# Designing a minibinder for a gamma-glutamylcyclotransferase family protein

The target was a gamma-glutamylcyclotransferase family protein from Delphacidae, or possibly one domain of it.

Target sequence: MQFLFNNLLRFKLDTGKLSFVRMFSSQPSISNFTYVFVYGTLKKGEPNHFILEDSSNGYSKCLFEAKTKSKYPLIIGSPYNIPFMIDLKSTGFNVCGEVYVVDDKMLAVLDELEEHPNVYKRRKEDIIFKEGEKEKCFDDAWMYFYQLYSPEMLKLPMLESYSNARHHSPYVPRNMR

Starting binder sequence: MKPLTPEQKKEIAEAARARLAELEAAGSDNEELLMDLEVLIFSPDQGKLYAPSMDWKKILSQQ

Modelled complex:
């Protein structure tokens, strides 16, 4: 019984107590989950998507494709060709992305990747997605916004959707800089 | 895909709870499946979690 040791709910030196609790509870003890909207290198088929797929980083599952309800500038910044969604509401486009459900461990990995809160600051903003034929608004997803933009960055071409494959100067991973 | 009704979401959560208990009693080490089931349970109970594109039929039938 002690051989399936895990962090929270599945860790019990006394597995009988855990099984007993679940038997008499209408609510399982579960991990904390939250939602993240990703628009850049973390999307399916993009250079950092493997971070979301690595179970050693925590749990993630792609739920739906979406776009931001408000407009934001999405630009590609030199010299590493990093996609930046700039913290400037009502400029640019409704940015295309994907929504994931993640656990606390994965959220911490993403915060570290984005150097939150110093380089990117996340907040919850409205997104629009389709469920069947209906368009719906979802207000509970974190998004990462680049904070320290310059006027020169706002002169760069603004995108609706990031695609590393379509850029002439591809994304440069951190380990190759 | 058609939107799930609140009743359907509740039925899926109840099925996910039963499946999770079954796998835990069997000593399953399939951590991804156990977490997928937790998401299906969490969704209707929290009112905020919304997983329209998760293949709940596959998750519920998976070994």
């Amino acid at each position: 019984m002690q051989f399936l040791f895990n962090n929270l709910l599945r860790f019990k030196l006394d597995t009988g107590k855990l099984s007993f609790v679940r038997m008499f509870s209408s609510q399982p003890s579960i991990s904390n989950f939250t939602y993240v909207f990703v628009y850049g290198t973390l999307k399916k088929g993009e250079p950092n998507h493997f971070i979301l797929e690595d179970s050693s980083n925590g749990y993630s599952k792609c739920l739906f494709e979406a776009k931001t309800k408000s407009k934001y500038p999405l630009i590609i910044g030199s010299p590493y060709n990093i996609p930046f969604m700039i913290d400037l509401k009502s400029t640019g486009f409704n940015v295309c992305g994907e929504v994931y459900v993640v656990d606390d461990k994965m959220l911490a990995v993403l915060d570290e990747l984005e150097e939150h809160p110093n380089v990117y600051k996340r907040r919850k903003e409205d997104i629009i997605f389709k469920e069947g034929e209906k368009e719906k608004c979802f207000d509970d997803a974190w998004m990462y916004f680049y904070q320290l933009y310059s006027p020169e960055m706002l002169k760069l071409p603004m995108l609706e959707s990031y695609s590393n494959a379509r850029h002439h100067s591809p994304y440069v991973p951190r380990n190759m800089r | 895909m058609k939107p799930l009704t609140p009743e359907q979401k509740k039925e899926i959560a109840e099925a996910a709870r039963a499946r999770l208990a079954e796998l835990e009693a069997a000593g399953s080490d399939n951590e991804e499946l156990l977490m997928d089931l937790e998401v299906l349970i969490f969704s209707p109970d929290q009112g905020k979690l919304y997983a329209p594109s998760m293949d709940w039929k596959k998750i519920l039938s998976q070994q």

All structures and binding outcomes described here were predicted computationally, not measured.

## The binder's helices and loops

The first variant changed binder glutamate 38 and serine 43, both in helix 2, to methionine, and was predicted to bind more weakly than the starting design, which served as the first reference. Glu38 had rested against target Ile30 and Phe33, while Ser43 had no steady partner. The variant could not be placed reliably on the target, and the two effects could not be separated.

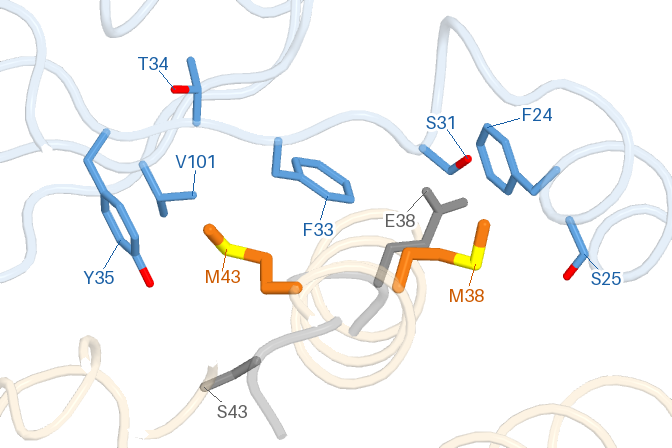
Glutamate 38 and serine 43 to methionine near target Ser31, Phe33 and Tyr35, with old side chains gray, new ones orange and target residues blue. Here and below, any dashes link polar atoms that lie close in one sampled model; some don't hold up in repeat predictions, and the text doesn't count them.

Changing binder glutamate 24 to proline and glutamate 31 to leucine was predicted to impair binding. Glu24, in helix 1, had formed a salt bridge with target Arg22, whereas Glu31, in helix 2, had no lasting contact. No dependable pose emerged. Proline lacks the charge and tends to disrupt helices, making it a plausible but unproven cause.

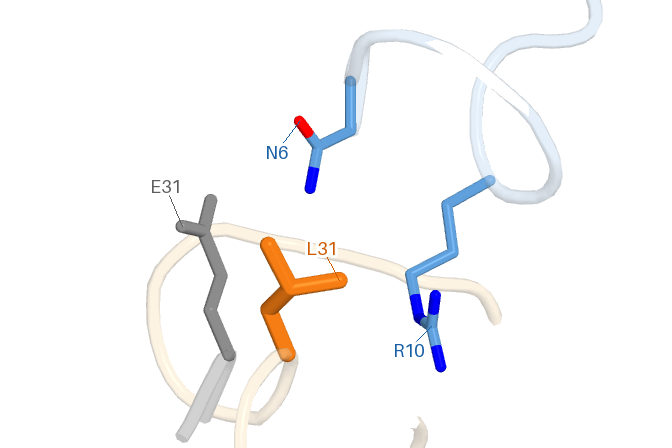
Glutamate 31 to leucine, overlaid on the reference pose, with target Asn6 and Arg10.

With binder lysine 2 changed to alanine, predicted affinity stayed about level. Neither side chain engaged the target steadily from this N-terminal loop position, and Lys2 was retained.

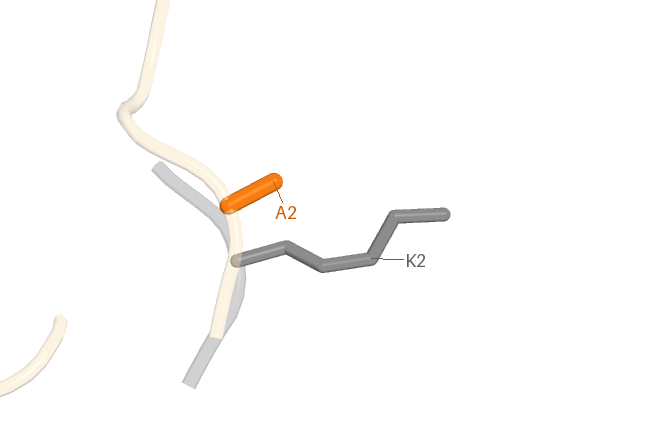
Lysine 2 to alanine, with no target residue near enough to draw.

The next variant changed binder leucine 34 to isoleucine, lysine 48 to arginine and serine 53 to glutamate, and predicted affinity decreased. Leu34 had no steady partner in helix 2. In the following loop, Lys48 had grazed target Tyr35 and Asp140, and Ser53 had hydrogen-bonded to the backbone of target Leu63. The new pose was uncertain. Glutamate may have been a poor substitute for serine's small hydroxyl, but no change was isolated.

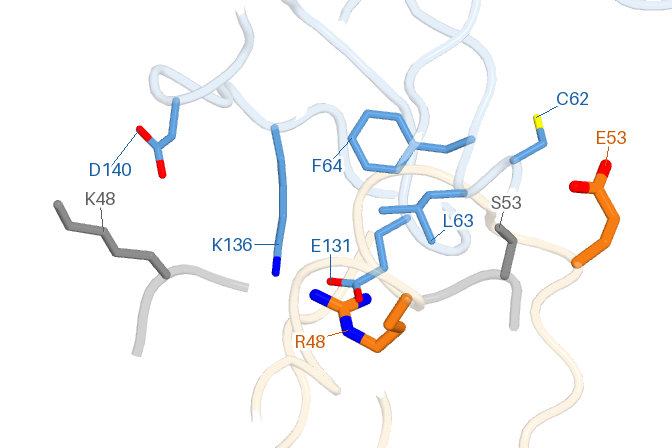
Lysine 48 to arginine and serine 53 to glutamate, overlaid on the reference pose, with target Leu63, Glu131 and Asp140.

Changing binder leucine 34 and methionine 35 to lysine, along with proline 52 to asparagine, was predicted to improve binding. Met35, in helix 2, had lain against target Ser31, Phe33, Tyr59 and Asp103. Lys35 still leaned on Tyr59, but also hydrogen-bonded to Ser31 and formed a salt bridge with Asp103. Lysine's greasy stem and positive tip seemed suited to an aromatic surface bordered by an acid.

Binder Lys34 found no steady partner, Asn52 only brushed the target around Leu63 and Glu131, and Lys48 settled against target Phe138. Although the credit could not be divided, all three changes entered the new reference.

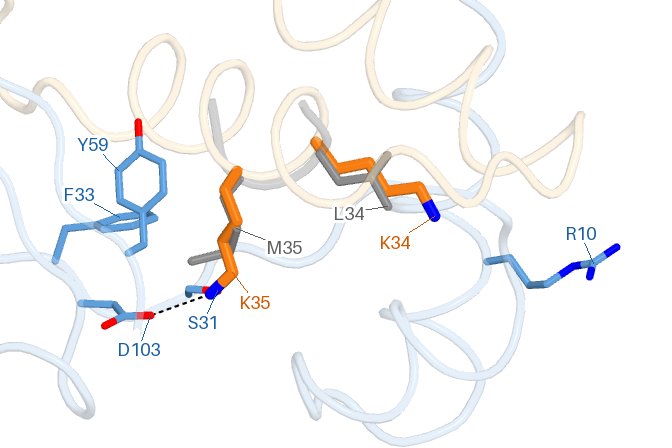
Methionine 35 and leucine 34 to lysine, with target Ser31, Phe33, Tyr59 and Asp103.

Binder lysine 57 to arginine, in helix 3, was predicted to diminish binding. Neither residue made steady contact with the target, so the contacts offered no explanation.

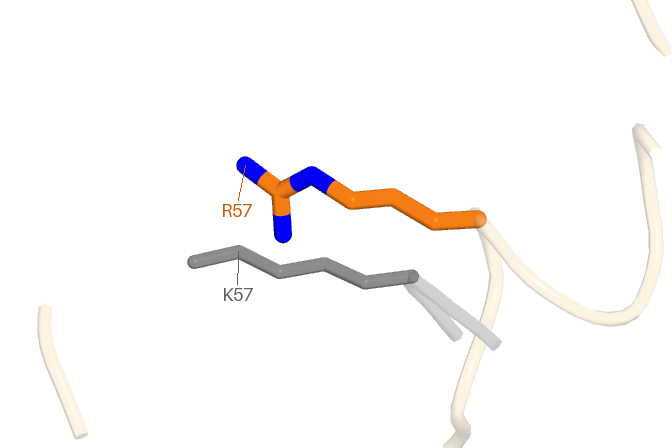
Lysine 57 to arginine, with no target residue within drawing distance.

## The loop between helices 2 and 3

A variant changing binder alanine 51 to tyrosine was predicted to bind more weakly. Ala51 had nestled against target Glu131 and hydrogen-bonded to it through its own backbone. Tyr51 held no steady contact, and the pose shifted, suggesting that the large ring did not fit where a methyl group had.

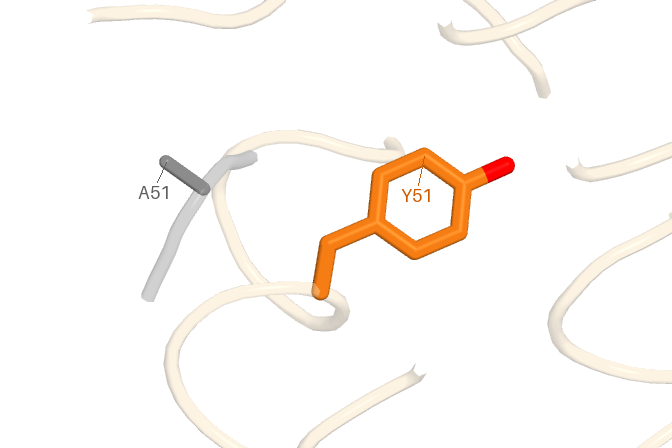
Alanine 51 to tyrosine, with the old binder overlaid on the new pose and no target residue close enough to draw.

Predicted affinity decreased sharply when binder glutamate 14 was changed to lysine, lysine 35 to glutamate and tyrosine 50 to proline. No reliable pose remained. Glu14, in helix 1, had no steady partner, but reversing the charge at 35 would put an acid beside target Asp103. Proline also removed a ring that had lain against target Phe64, Phe129, Glu131, Lys136 and Phe138. Either change could have been costly.

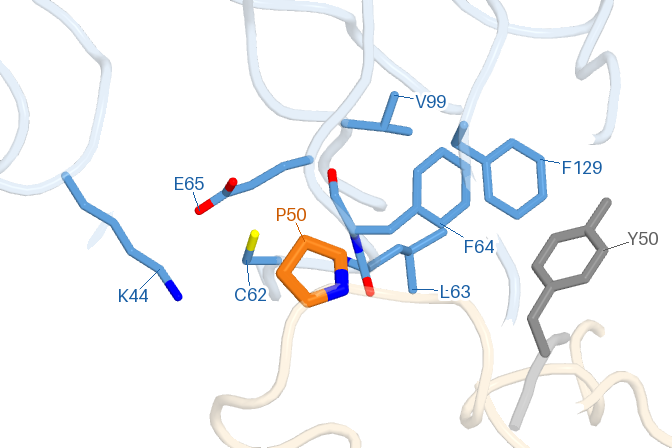
Tyrosine 50 to proline, overlaid on the reference pose, with target Leu63, Phe64 and Phe129.

## Helix 2 and the target's strands

Binder serine 43 to methionine, this time alone, was predicted to boost binding greatly. Where serine had no steady contact, methionine reached target Tyr35 and Leu63. Its flexible, nonpolar side chain probably covered a hydrophobic patch beyond serine's reach. Binder Lys48 lost a salt bridge with target Asp140, apparently an affordable price. This variant became the reference.

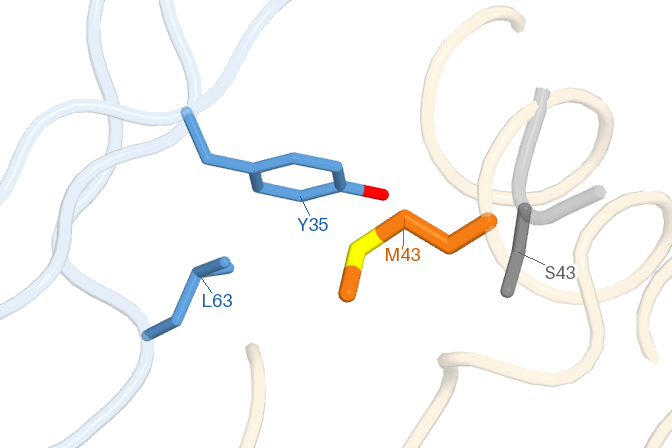
Serine 43 to methionine, with target Tyr35 and Leu63.

Binder glutamate 38 to methionine, also alone, was predicted to impair binding severely. In the reference, Glu38 lay against target Ile30 and Phe33 and hydrogen-bonded to both the side chain and backbone of Ser31. Methionine could not be expected to replace those bonds, and the variant had no trustworthy pose. This suggested that Met38 had masked a useful Met43 in the first variant: a combination can hide the merit of one of its parts.

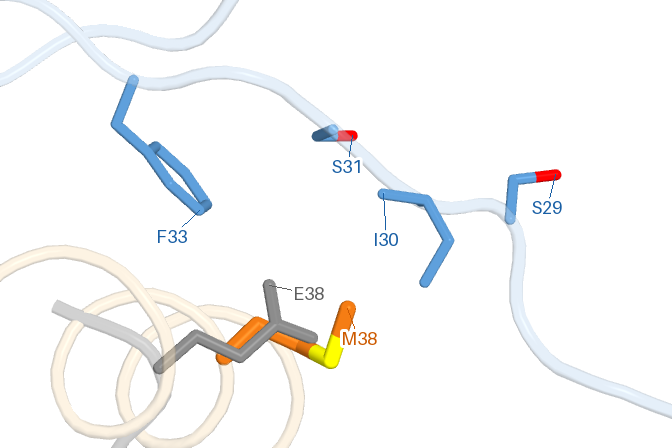
Glutamate 38 to methionine, with target Ile30, Ser31 and Phe33.

## The loop along target Phe138 and Leu63

Changing binder lysine 48 to valine caused a large decrease in predicted affinity. Lys48 had stretched along target Tyr35, Phe138 and Asp140 and formed a salt bridge with Asp139. Valine touched Tyr35, Phe64 and Phe138, but lacked the length and charge to engage the acids. The pose shifted, costing the backbone hydrogen bond from binder Leu4 to target Glu131, the contact of Lys35 with target Phe33 and that of Glu38 with target Ile30.

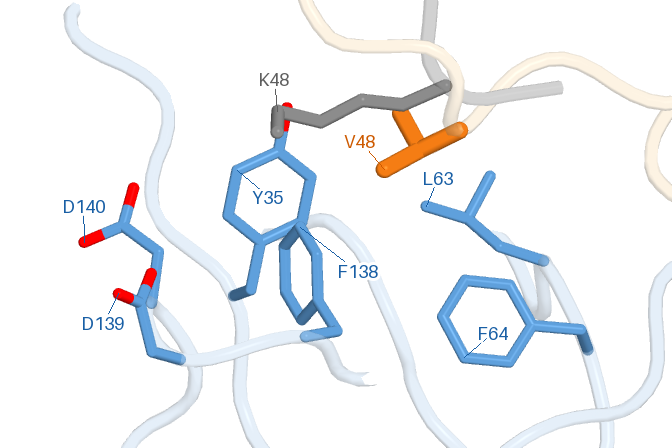
Lysine 48 to valine, with target Tyr35, Phe138, Asp139 and Asp140.

The variant changing binder serine 53 to leucine was predicted to bind much more weakly. Serine had sat against target Leu63, and leucine touched Phe64 as well. However, binder Tyr50 lost its contact with Phe64, and Leu4 lost its hydrogen bond to target Glu131. The extra bulk appeared to gain local contact at the expense of other interactions.

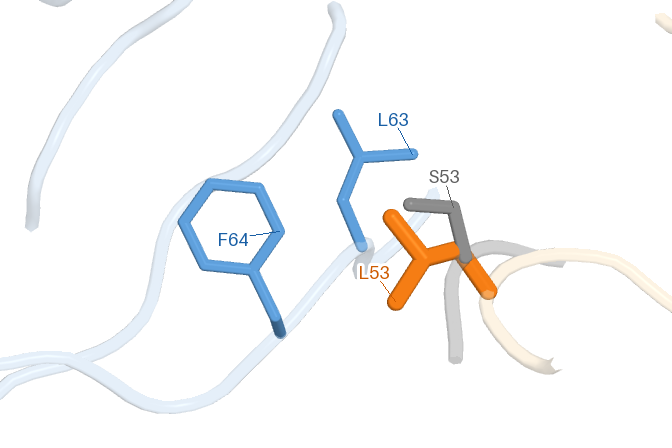
Serine 53 to leucine, with target Leu63 and Phe64.

## The surface around target Tyr59 and Asp103

Binder proline 3 to asparagine, combined with lysine 35 back to methionine, was predicted to diminish binding. Asn3 touched target Glu131 just as proline had. Met35 preserved the packing against target Ser31, Phe33 and Tyr59 but could not form the salt bridge with Asp103. That was the likelier cause, though a contribution from Asn3 could not be excluded.

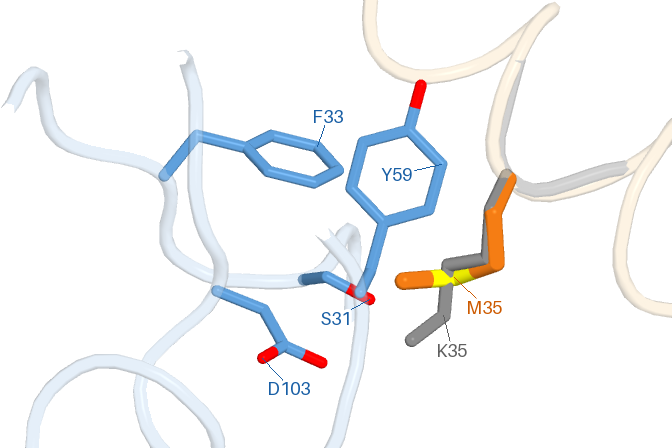
Lysine 35 to methionine, with the old binder overlaid on the new pose, and target Ser31, Phe33, Tyr59 and Asp103.

When binder lysine 35 alone was changed to histidine, predicted affinity decreased steeply. The modelled pose became unreliable. Histidine is shorter, stiffer and mostly uncharged at neutral pH, so it probably could not both lie along the target's aromatic rings and pair with Asp103.

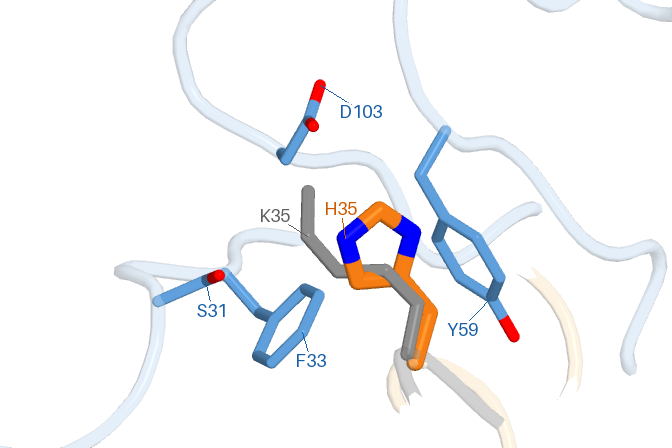
Lysine 35 to histidine, overlaid on the reference pose, with target Phe33, Tyr59 and Asp103.

## Target aromatic residues and the binder's helices

Changing binder tyrosine 50 to tryptophan and lysine 57 to arginine was predicted to improve binding. Tyr50 had contacted target Phe64, Phe129, Glu131 and Phe138, yet Trp50 merely grazed Glu131, and position 57 still had no steady partner. The pose shifted: binder Phe42 gained contact with target Val101, while Leu49 settled against target Tyr35 and the Gly47 backbone hydrogen-bonded to it. Binder Pro3 and Leu4 let go of target Glu131, and Met43 left Tyr35.

The benefit seemed to come from this reseating rather than from burying the larger ring. Arg57 alone had lowered predicted affinity in an earlier reference, which pointed toward Trp50, but tryptophan was never tried alone. Both changes were carried into the new reference.

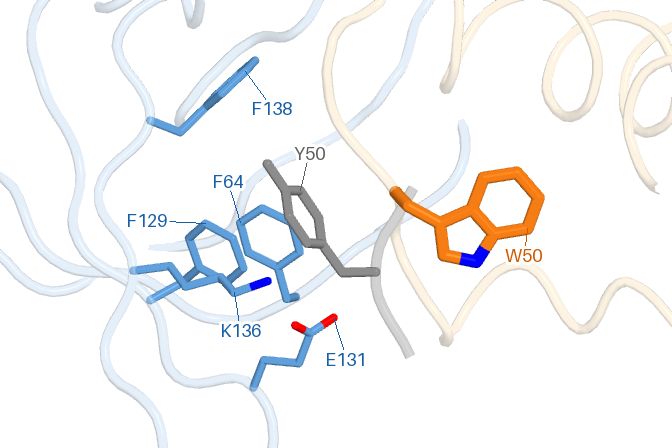
Tyrosine 50 to tryptophan, with target Phe64, Phe129, Glu131 and Phe138.

A variant changing binder lysine 35 to glycine, phenylalanine 42 to histidine and serine 53 to glutamate was predicted to bind far more weakly. Gly35 gave up the salt bridge with target Asp103 and only skimmed Phe33 and Tyr59. Phe42 had rested on target Phe33, Tyr35 and Val101, whereas the more polar His42 touched Ile30 and Phe33. Glu53 lost serine's hydrogen bond to the target Leu63 backbone and lay against Phe64, near the like charge of Glu131.

The pose moved, separating binder Glu38 from target Ile30 and the Ser31 backbone, and binder Val39 from target Val101. Any of the three changes could have contributed.

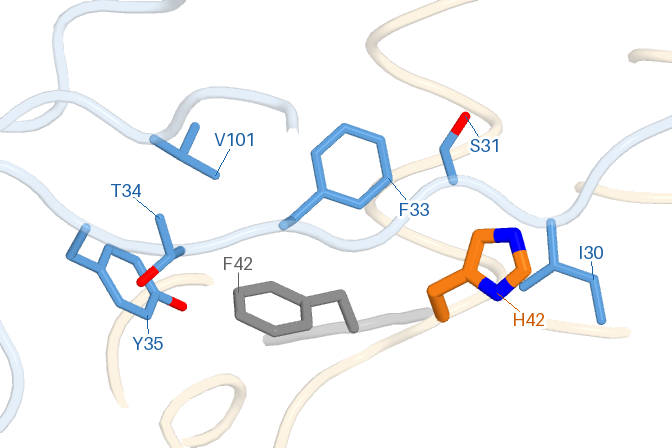
Phenylalanine 42 to histidine, with target Ile30, Phe33, Tyr35 and Val101.

Binder arginine 17 to leucine, in helix 1, was predicted to diminish binding greatly. Arg17 had only brushed target Ser26 and Pro28, yet the variant had no dependable pose. Such faint contacts did not account for so large an effect.

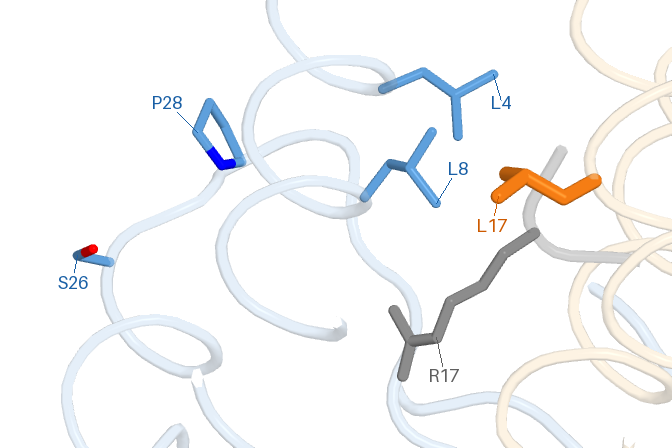
Arginine 17 to leucine, with target Ser26 and Pro28.

## What the predictions favor

The best design was the variant that introduced Trp50 with Arg57, which also carried Lys34, Lys35, Met43 and Asn52. It was predicted to bind far more tightly than the starting design, with a confidently modelled interface.

Final binder sequence: MKPLTPEQKKEIAEAARARLAELEAAGSDNEELKKDLEVLIFMPDQGKLWANSMDWRKILSQQ

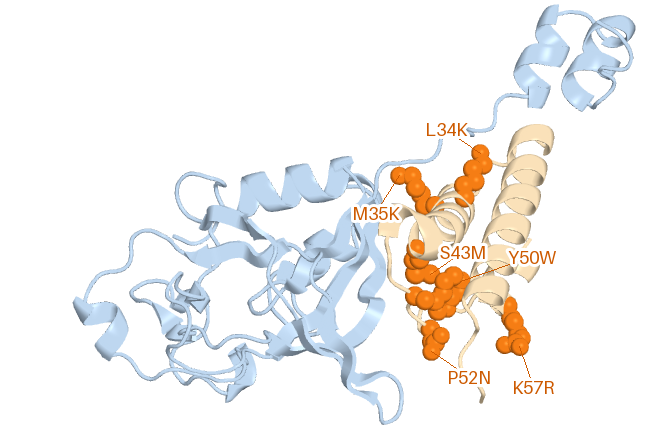
The whole final complex, with the target pale blue, the binder pale orange and side chains that differ from the start as orange spheres.

The predictions favored a binder that laid helix 2 and the following loop across the target's strands. Nonpolar side chains carried the center: binder Val39 and Phe42 covered target Phe33 and Val101, Ile41 met target Ile30, Leu49 lay among target Tyr35, Phe64, Phe129 and Phe138, and Met54 rested on target Lys61 and Leu63. Methionine was strongly preferred to serine at binder position 43, although its direct contacts did not persist in the final pose.

Around that center, the predictions favored matched polar groups: a long, positive side chain at binder position 35 for target Asp103, glutamate at 38 for target Ser31, and acids at 32 and 36 for target Lys61. Binder Asp36 also hydrogen-bonded to target Tyr59, as the Gly47 backbone did to target Tyr35. Small residues suited binder positions 51 and 53, beside target Leu63.

The changes to avoid, according to the predictions, were added bulk at binder positions 51 and 53, loss of the positive charge at 35, and nonpolar replacements such as methionine for Glu38, valine for Lys48 or leucine for Arg17.